# Mutating a minibinder against a gene transfer agent family protein

The target is a bacterial gene transfer agent family protein.

Target sequence: MANPLKGEIPLTLGSETYKCRLSIDALVRIEDELDKGILELATAIAEAKVRIRTLIVVLRHALRGGGNDFDDKKVGSIIQDVGIVIASTEVAKLLAATLTDNDSEEEVDKKKVVA

Starting binder sequence: SDEEEELEELERRLRRVREELDELREELEKHKGGSSVAKELRSLISAISYRIGKFSGLSIEQKKIEIEIIEANLEFLKKVIKIILN

Predicted complex (target, then binder):
Amino acid sequence: MANPLKGEIPLTLGSETYKCRLSIDALVRIEDELDKGILELATAIAEAKVRIRTLIVVLRHALRGGGNDFDDKKVGSIIQDVGIVIASTEVAKLLAATLTDNDSEEEVDKKKVVA
Amino acid sequence: SDEEEELEELERRLRRVREELDELREELEKHKGGSSVAKELRSLISAISYRIGKFSGLSIEQKKIEIEIIEANLEFLKKVIKIILN
């Protein structure tokens, strides 16, 4: 299912487990869409002040990276099912996983942006 | 009892987070950056510290959930600091 060597992360939301992936390119797109830096987003999560829209945007990109082409309505319904606290926790885990030591190969991901 | 063991486990995890956060705070202070990134990192450290400070007032069920997000935030902070300092 999810392969950590590919940067894929299993995301359990309710009774379902989804394959997710947040590349550095996806993080840049999230920052552009929200007009907020990723550190600002992490701080908002830590302060328990994150907006539901922020969770939807991050999860949509992560789910899409794992092969799930969900729109915001679908992602929002998933968040409603699990609750904001659990959804926030999973987003925090996704952000942390994207910047693993294996992500010292972020330069390799930058080369793949052309593709 | 099982509940007492769970609580001890949660407290051990929280102590580890607190210790690591203190180390990261000291590491950041050594670099004396006035940059916007350093300011944002200090904000994240403060936010995590605040969550840790409220931990003791939570029910055991709330603690089980809260420790996960505290640890995830710490891991994110560690990775960002590693990137910046390297």

All structures and binding outcomes here come from computational prediction, not from measurement.

## E40→R

Binder E40, in helix 2, rests against target L39. Taken alone, the E40→R variant may well bind far less tightly than the parent, which for now is the starting design. No reliable bound arrangement emerges, so there are no new contacts to interpret. The charge reversal may contribute, but so may simply losing the glutamate. E40 stays.

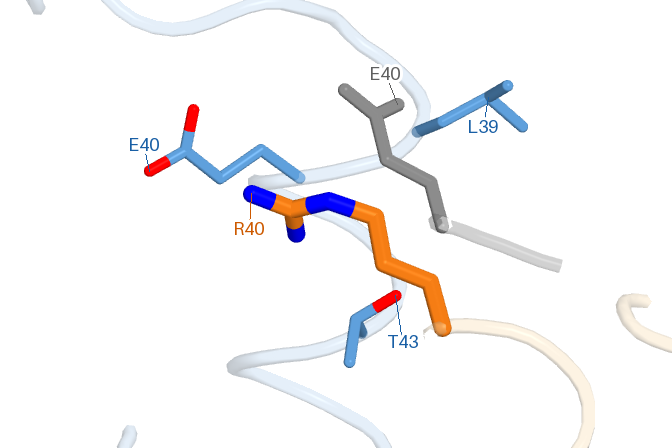
E40→R beside target L39, E40 and T43, with the old side chain gray, the new one orange and target residues blue. The close-ups each come from a single predicted structure, whose polar contacts are dashed; the description keeps to bonds found in a majority of the models.

## K79→I

Binder K79, in helix 3, hydrogen-bonds to the backbone of target A96 and lies against L99 and T100. With K79→I in place, predicted binding falls sharply, and the mutation is dropped. The binder's placement becomes uncertain. A short, branched hydrocarbon probably cannot replace lysine's reach and charged tip where the target helix ends.

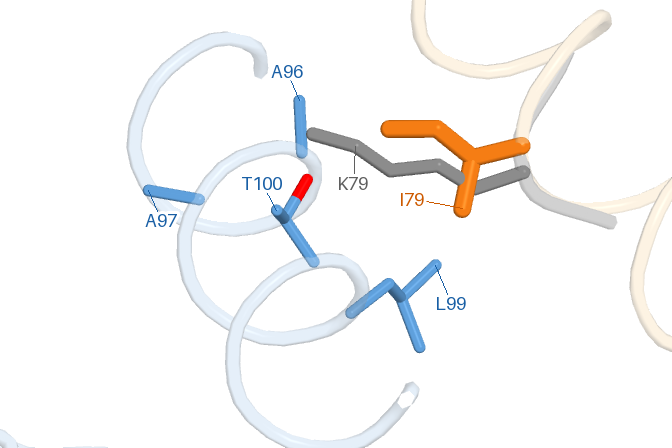
K79→I with target A96, A97, L99 and T100.

## V80→A

Binder V80, in helix 3, sits against target L39. Carrying V80→A, the modelled complex appears much more stable, and this variant becomes the parent. Alanine only grazes target L39 and L99, while binder I83 gains contact with L99 and binder I69 loses target I45. The smaller side chain may relieve crowding and let the helix settle toward L99.

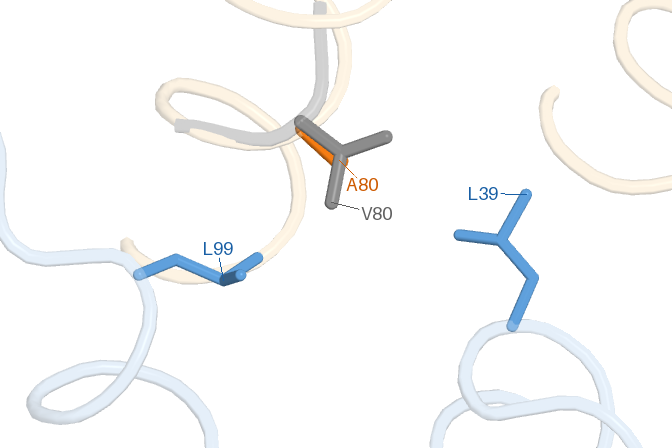
V80→A with target L39 and L99.

## E40→Y/F76→W

Binder E40 touches target L39, while F76, in helix 3, fills a hydrophobic patch of target I38, L39, A42, L95, A96 and L99. Following E40→Y/F76→W, the complex is predicted to be far less stable, so neither mutation is kept. No dependable pose is found. Tryptophan may be too big for the patch, but the tyrosine could equally be responsible.

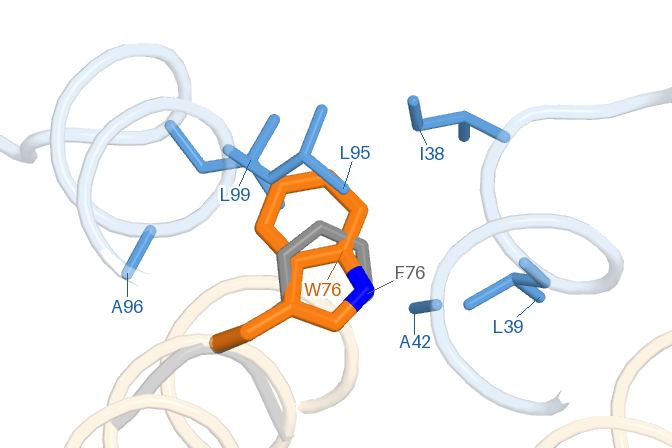
F76→W, overlaid on the parent's pose, with target I38, L39, A42, L95, A96 and L99.

## E40→L

Here the binder glutamate next to target L39 becomes a hydrophobic residue. On its own, E40→L is expected to weaken binding greatly, and the parent stands. The model cannot place this variant with confidence. Since arginine and leucine both fare badly, the position probably needs something glutamate supplies, such as its carboxylate, beyond a nonpolar surface against L39.

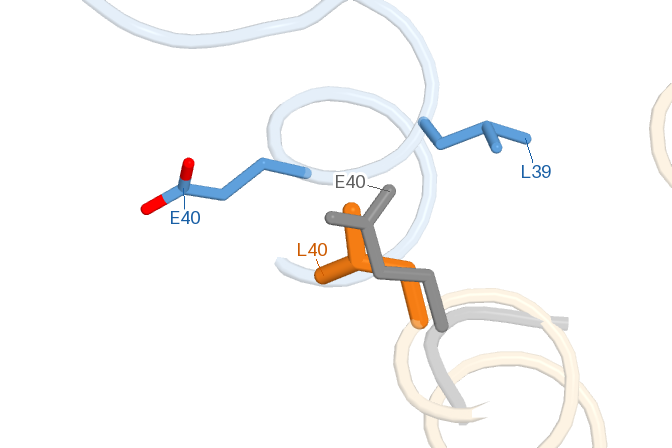
Binder E40→L with target L39 and E40.

## I84→F

Binder I84, near the end of helix 3, only just reaches target L39. With I84→F in place, computed binding rises, and the parent now carries V80→A/I84→F. The ring makes proper contact with L39, suggesting that its extra reach closes a gap at this hydrophobic edge.

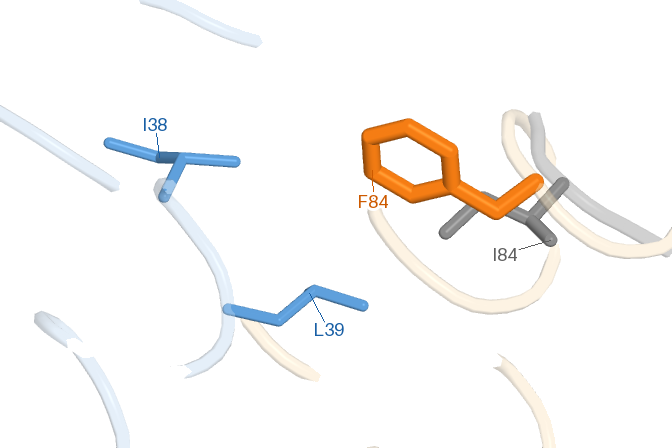
I84→F with target I38 and L39.

## I65→Q

Binder I65, in helix 3, brushes target V85 and I86. Carrying I65→Q, the predicted complex appears about as stable as the parent, which is retained. Glutamine skims the same residues plus T89. Such light contact probably explains why a polar replacement is tolerated.

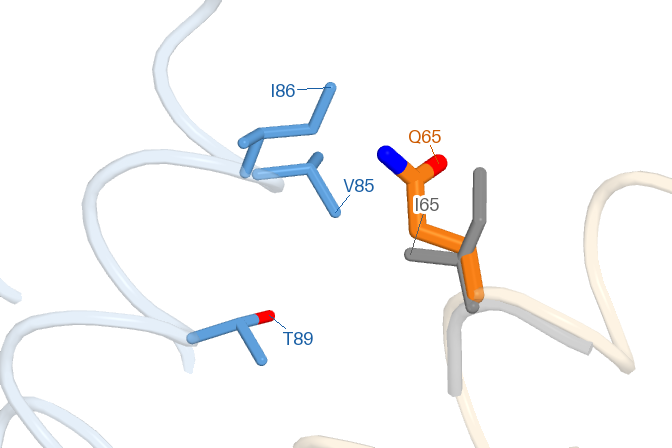
I65→Q with target V85, I86 and T89.

## E4→D

Binder E4, in helix 1, has no consistent contact with the target. Following E4→D, the modelled complex is about equally stable, and the mutation is not adopted. Aspartate makes no lasting contact either, so shortening this acid likely leaves the interface alone.

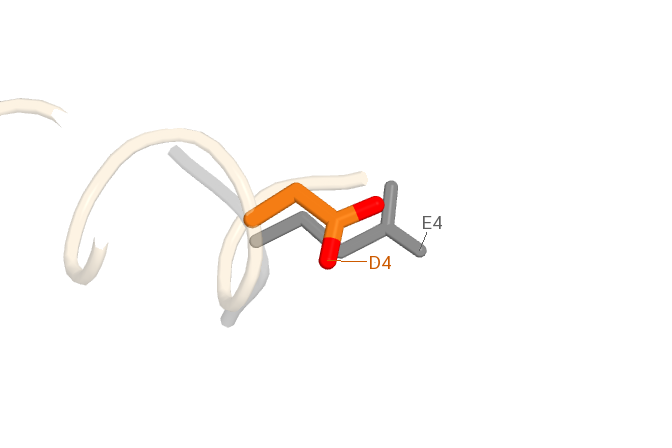
E4→D, with no target residue near enough to draw.

## E68→Q

Binder E68, in helix 3, forms a salt bridge with target K93. Taken alone, the E68→Q variant is predicted to bind about as tightly as the parent, so E68 remains. Glutamine hydrogen-bonds to K93 and lies against it. A neutral polar partner of the same length can apparently stand in for the charge.

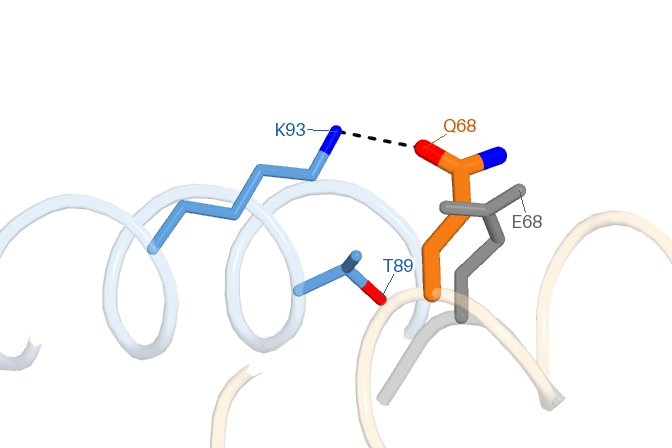
E68→Q with target T89 and K93.

## I65→Y/F76→M

Binder I65 lightly touches target V85 and I86, while F76 spans the hydrophobic patch. With I65→Y/F76→M in place, predicted binding falls steeply, and both are discarded. Tyrosine rests on target I86. Methionine keeps target L95, A96 and L99 but loses I38, L39 and A42. Abandoning one of the two target helices is a plausible cause, although the mutations are not tested separately.

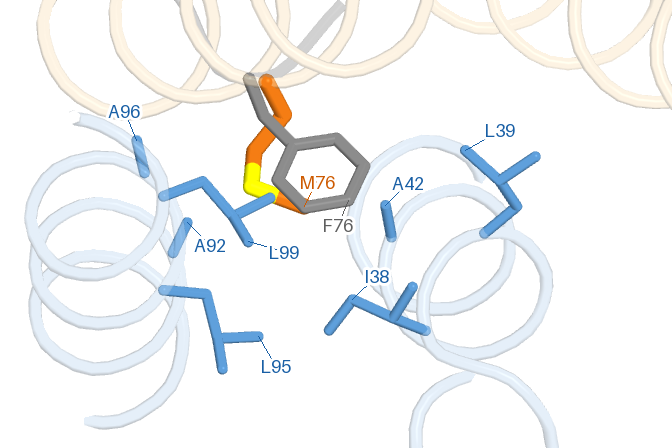
F76→M with target I38, L39, A42, A92, L95, A96 and L99.

## R51→Y/E68→N

Binder R51, in helix 2, hydrogen-bonds to the backbone of target I45 and A46 and leans on A46, while E68 pairs with target K93. Carrying R51→Y/E68→N, the computed complex appears far less stable, and the parent is unchanged. There is no trustworthy pose to inspect. Tyrosine probably cannot reproduce arginine's backbone bonds, and asparagine may fall short of K93, so either could matter.

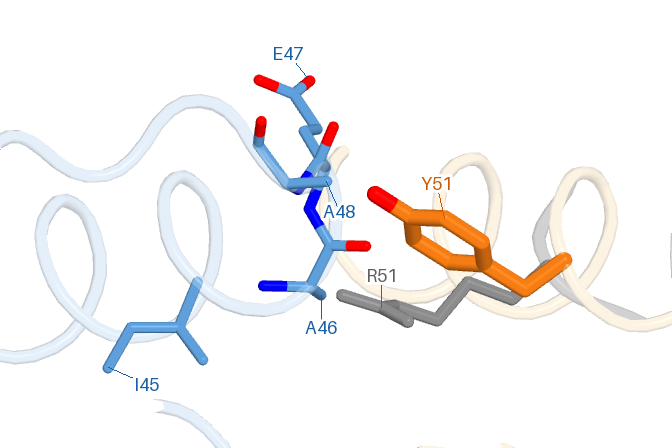
R51→Y, overlaid on the parent's pose, with target I45, A46, E47 and A48.

## K79→F

In the current parent, binder K79 hydrogen-bonds to target T100 and the A96 backbone, and touches L99. Following K79→F, the modelled complex is much less stable, so lysine stays. Phenylalanine contacts only T100, while binder I69 loses target S88 and binder I83 loses L99. Together with the isoleucine result, this suggests that the site disfavors purely hydrophobic side chains.

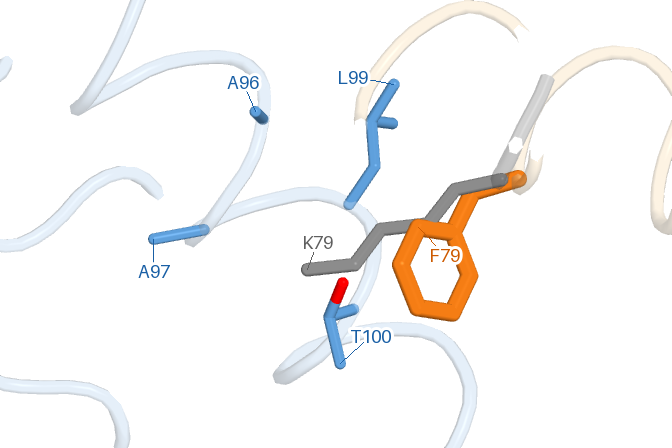
K79→F with target A96, A97, L99 and T100.

## V37→H

Binder V37, in helix 2, makes glancing contact with target L39. By itself, V37→H is expected to leave binding about the same, and it is not carried forward. Histidine touches L39 just as faintly, which fits a peripheral position.

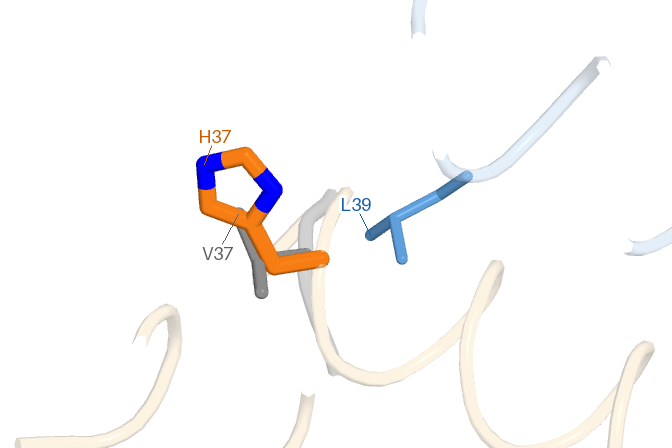
V37→H with target L39.

## L41→I/E68→S

Binder L41, in helix 2, presses on target L39, and E68 bridges to target K93. With L41→I/E68→S in place, predicted binding falls, and the pair is set aside. Isoleucine still meets L39, but serine loses K93 and merely brushes target T89. Binder E75 gains target A96, while binder R51 stops leaning on target A46. Losing the K93 partner is a likely cost, though L41→I may share the blame.

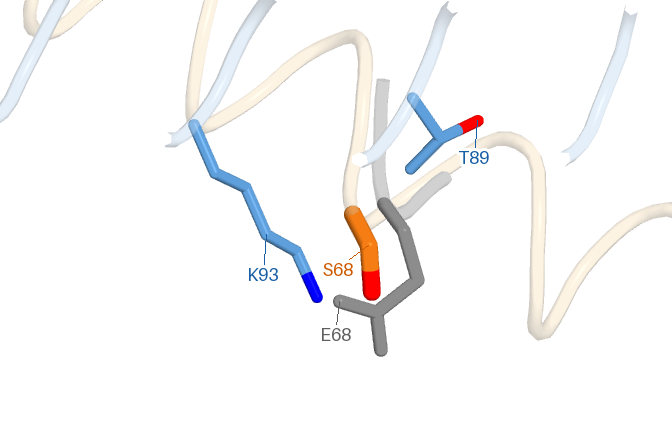
E68→S with target T89 and K93.

## L44→F

Binder L44, in helix 2, lies against target A42. Carrying L44→F, the modelled complex appears less stable than the parent, so leucine is kept. Phenylalanine touches target A42, T43 and A46, and binder E68 and I69 add packing against target K93 and A92, respectively. These extra contacts do not explain the decline.

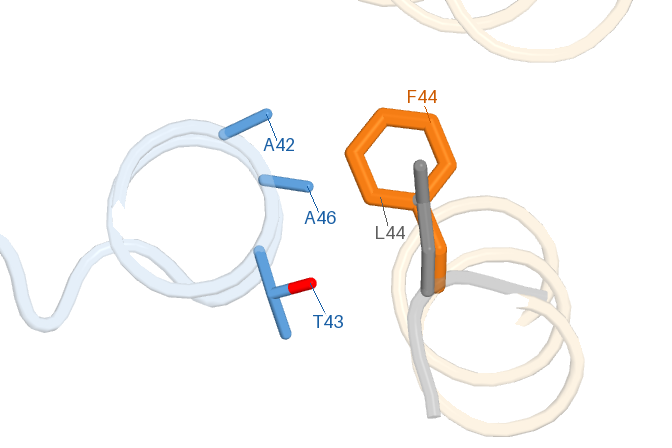
L44→F with target A42, T43 and A46.

## N73→Y/K79→Y

Binder N73, in helix 3, sits against target A46, and K79 engages target A96, L99 and T100. Following N73→Y/K79→Y, the predicted complex is far less stable, and neither is adopted. The binder has no well-defined placement. The result echoes K79→F, so the ring at 79 may be enough to account for it, leaving the effect of N73→Y unknown.

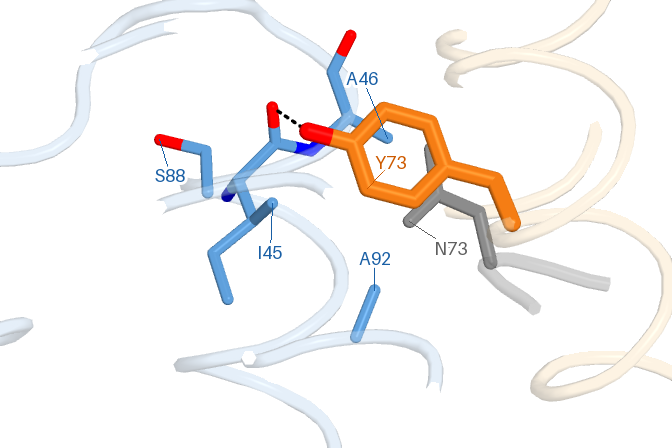
N73→Y with target I45, A46, S88 and A92.

## F84→V

Binder F84 rests its ring on target L39. Taken alone, the F84→V variant is predicted to bind less tightly than the parent, and F84 stays. Valine has no persistent target contact, and binder R51 and I83 lose their packing on target A46 and L99, respectively. As with isoleucine, a shorter side chain seems unable to cover L39.

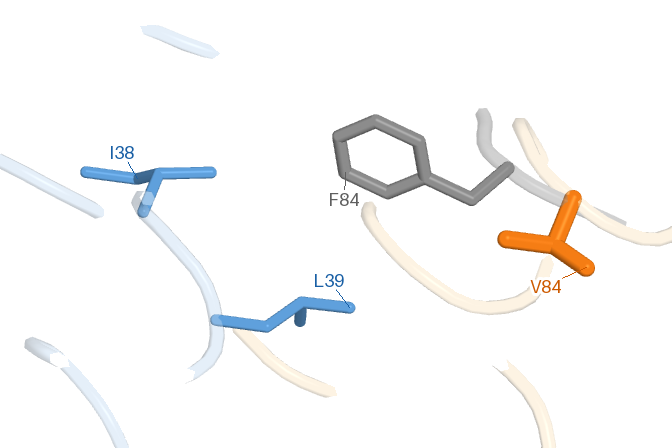
F84→V with target I38 and L39.

## I69→M/K79→R

Binder I69, in helix 3, contacts target S88 and T89, while K79 touches target L99 and hydrogen-bonds to A96 and T100. With I69→M/K79→R in place, computed binding rises, making this the new parent. Methionine keeps S88 and T89 and adds target I45. Arginine lies along L99 and T100 without lysine's hydrogen bonds. Binder E40 now touches target E40 and hydrogen-bonds to target T43, and binder E75 meets target A96. Methionine's reach may help while arginine preserves a long, positive side chain, but neither can be credited alone.

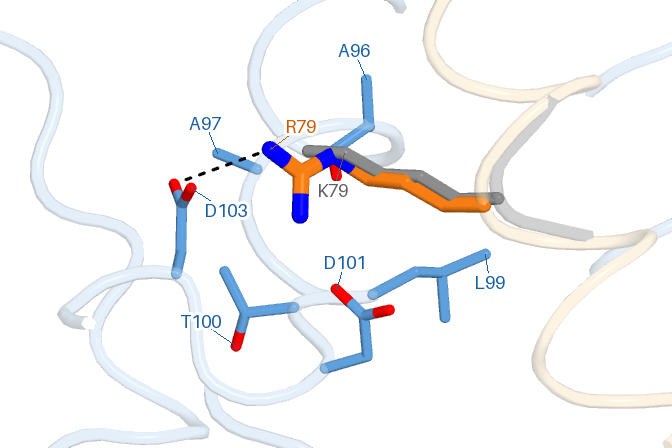
K79→R with target A96, A97, L99, T100, D101 and D103.

## V80→A/I84→F/I69→M/K79→R

The best design overall combines these four mutations. It is predicted to bind far better than the starting design, with a confidently modelled interface.

Final binder sequence: SDEEEELEELERRLRRVREELDELREELEKHKGGSSVAKELRSLISAISYRIGKFSGLSIEQKKIEIEMIEANLEFLKRAIKIFLN

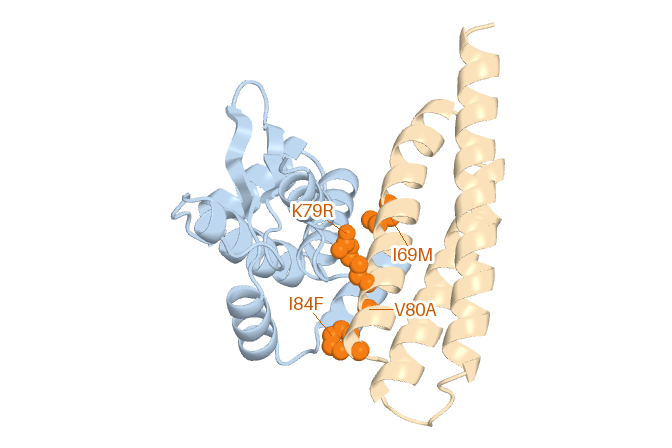
The final complex, with the target pale blue, the binder pale orange and side chains that differ from the start as orange spheres.

## What this target wants from a binder

The predictions favor hydrophobic cover over target L39 and L99. On the binder, that means F76 spanning both target helices, L41 and a far-reaching F84 on L39, I83 on L99, and a small alanine at 80.

Around this core, they favor long polar binder residues: glutamate at 40, arginine at 51 for the backbone of target I45 and A46, and glutamate or glutamine at 68 for target K93. Binder position 79 suits lysine, or arginine when paired with methionine at 69. Positions 4, 37 and 65 tolerate the single mutations tried.

The predictions argue against arginine or leucine at binder position 40, hydrophobic residues at 79, phenylalanine at 44 and a short side chain at 84. Replacing R51 or F76, or shortening E68, also looks risky, though that evidence comes only from double mutants.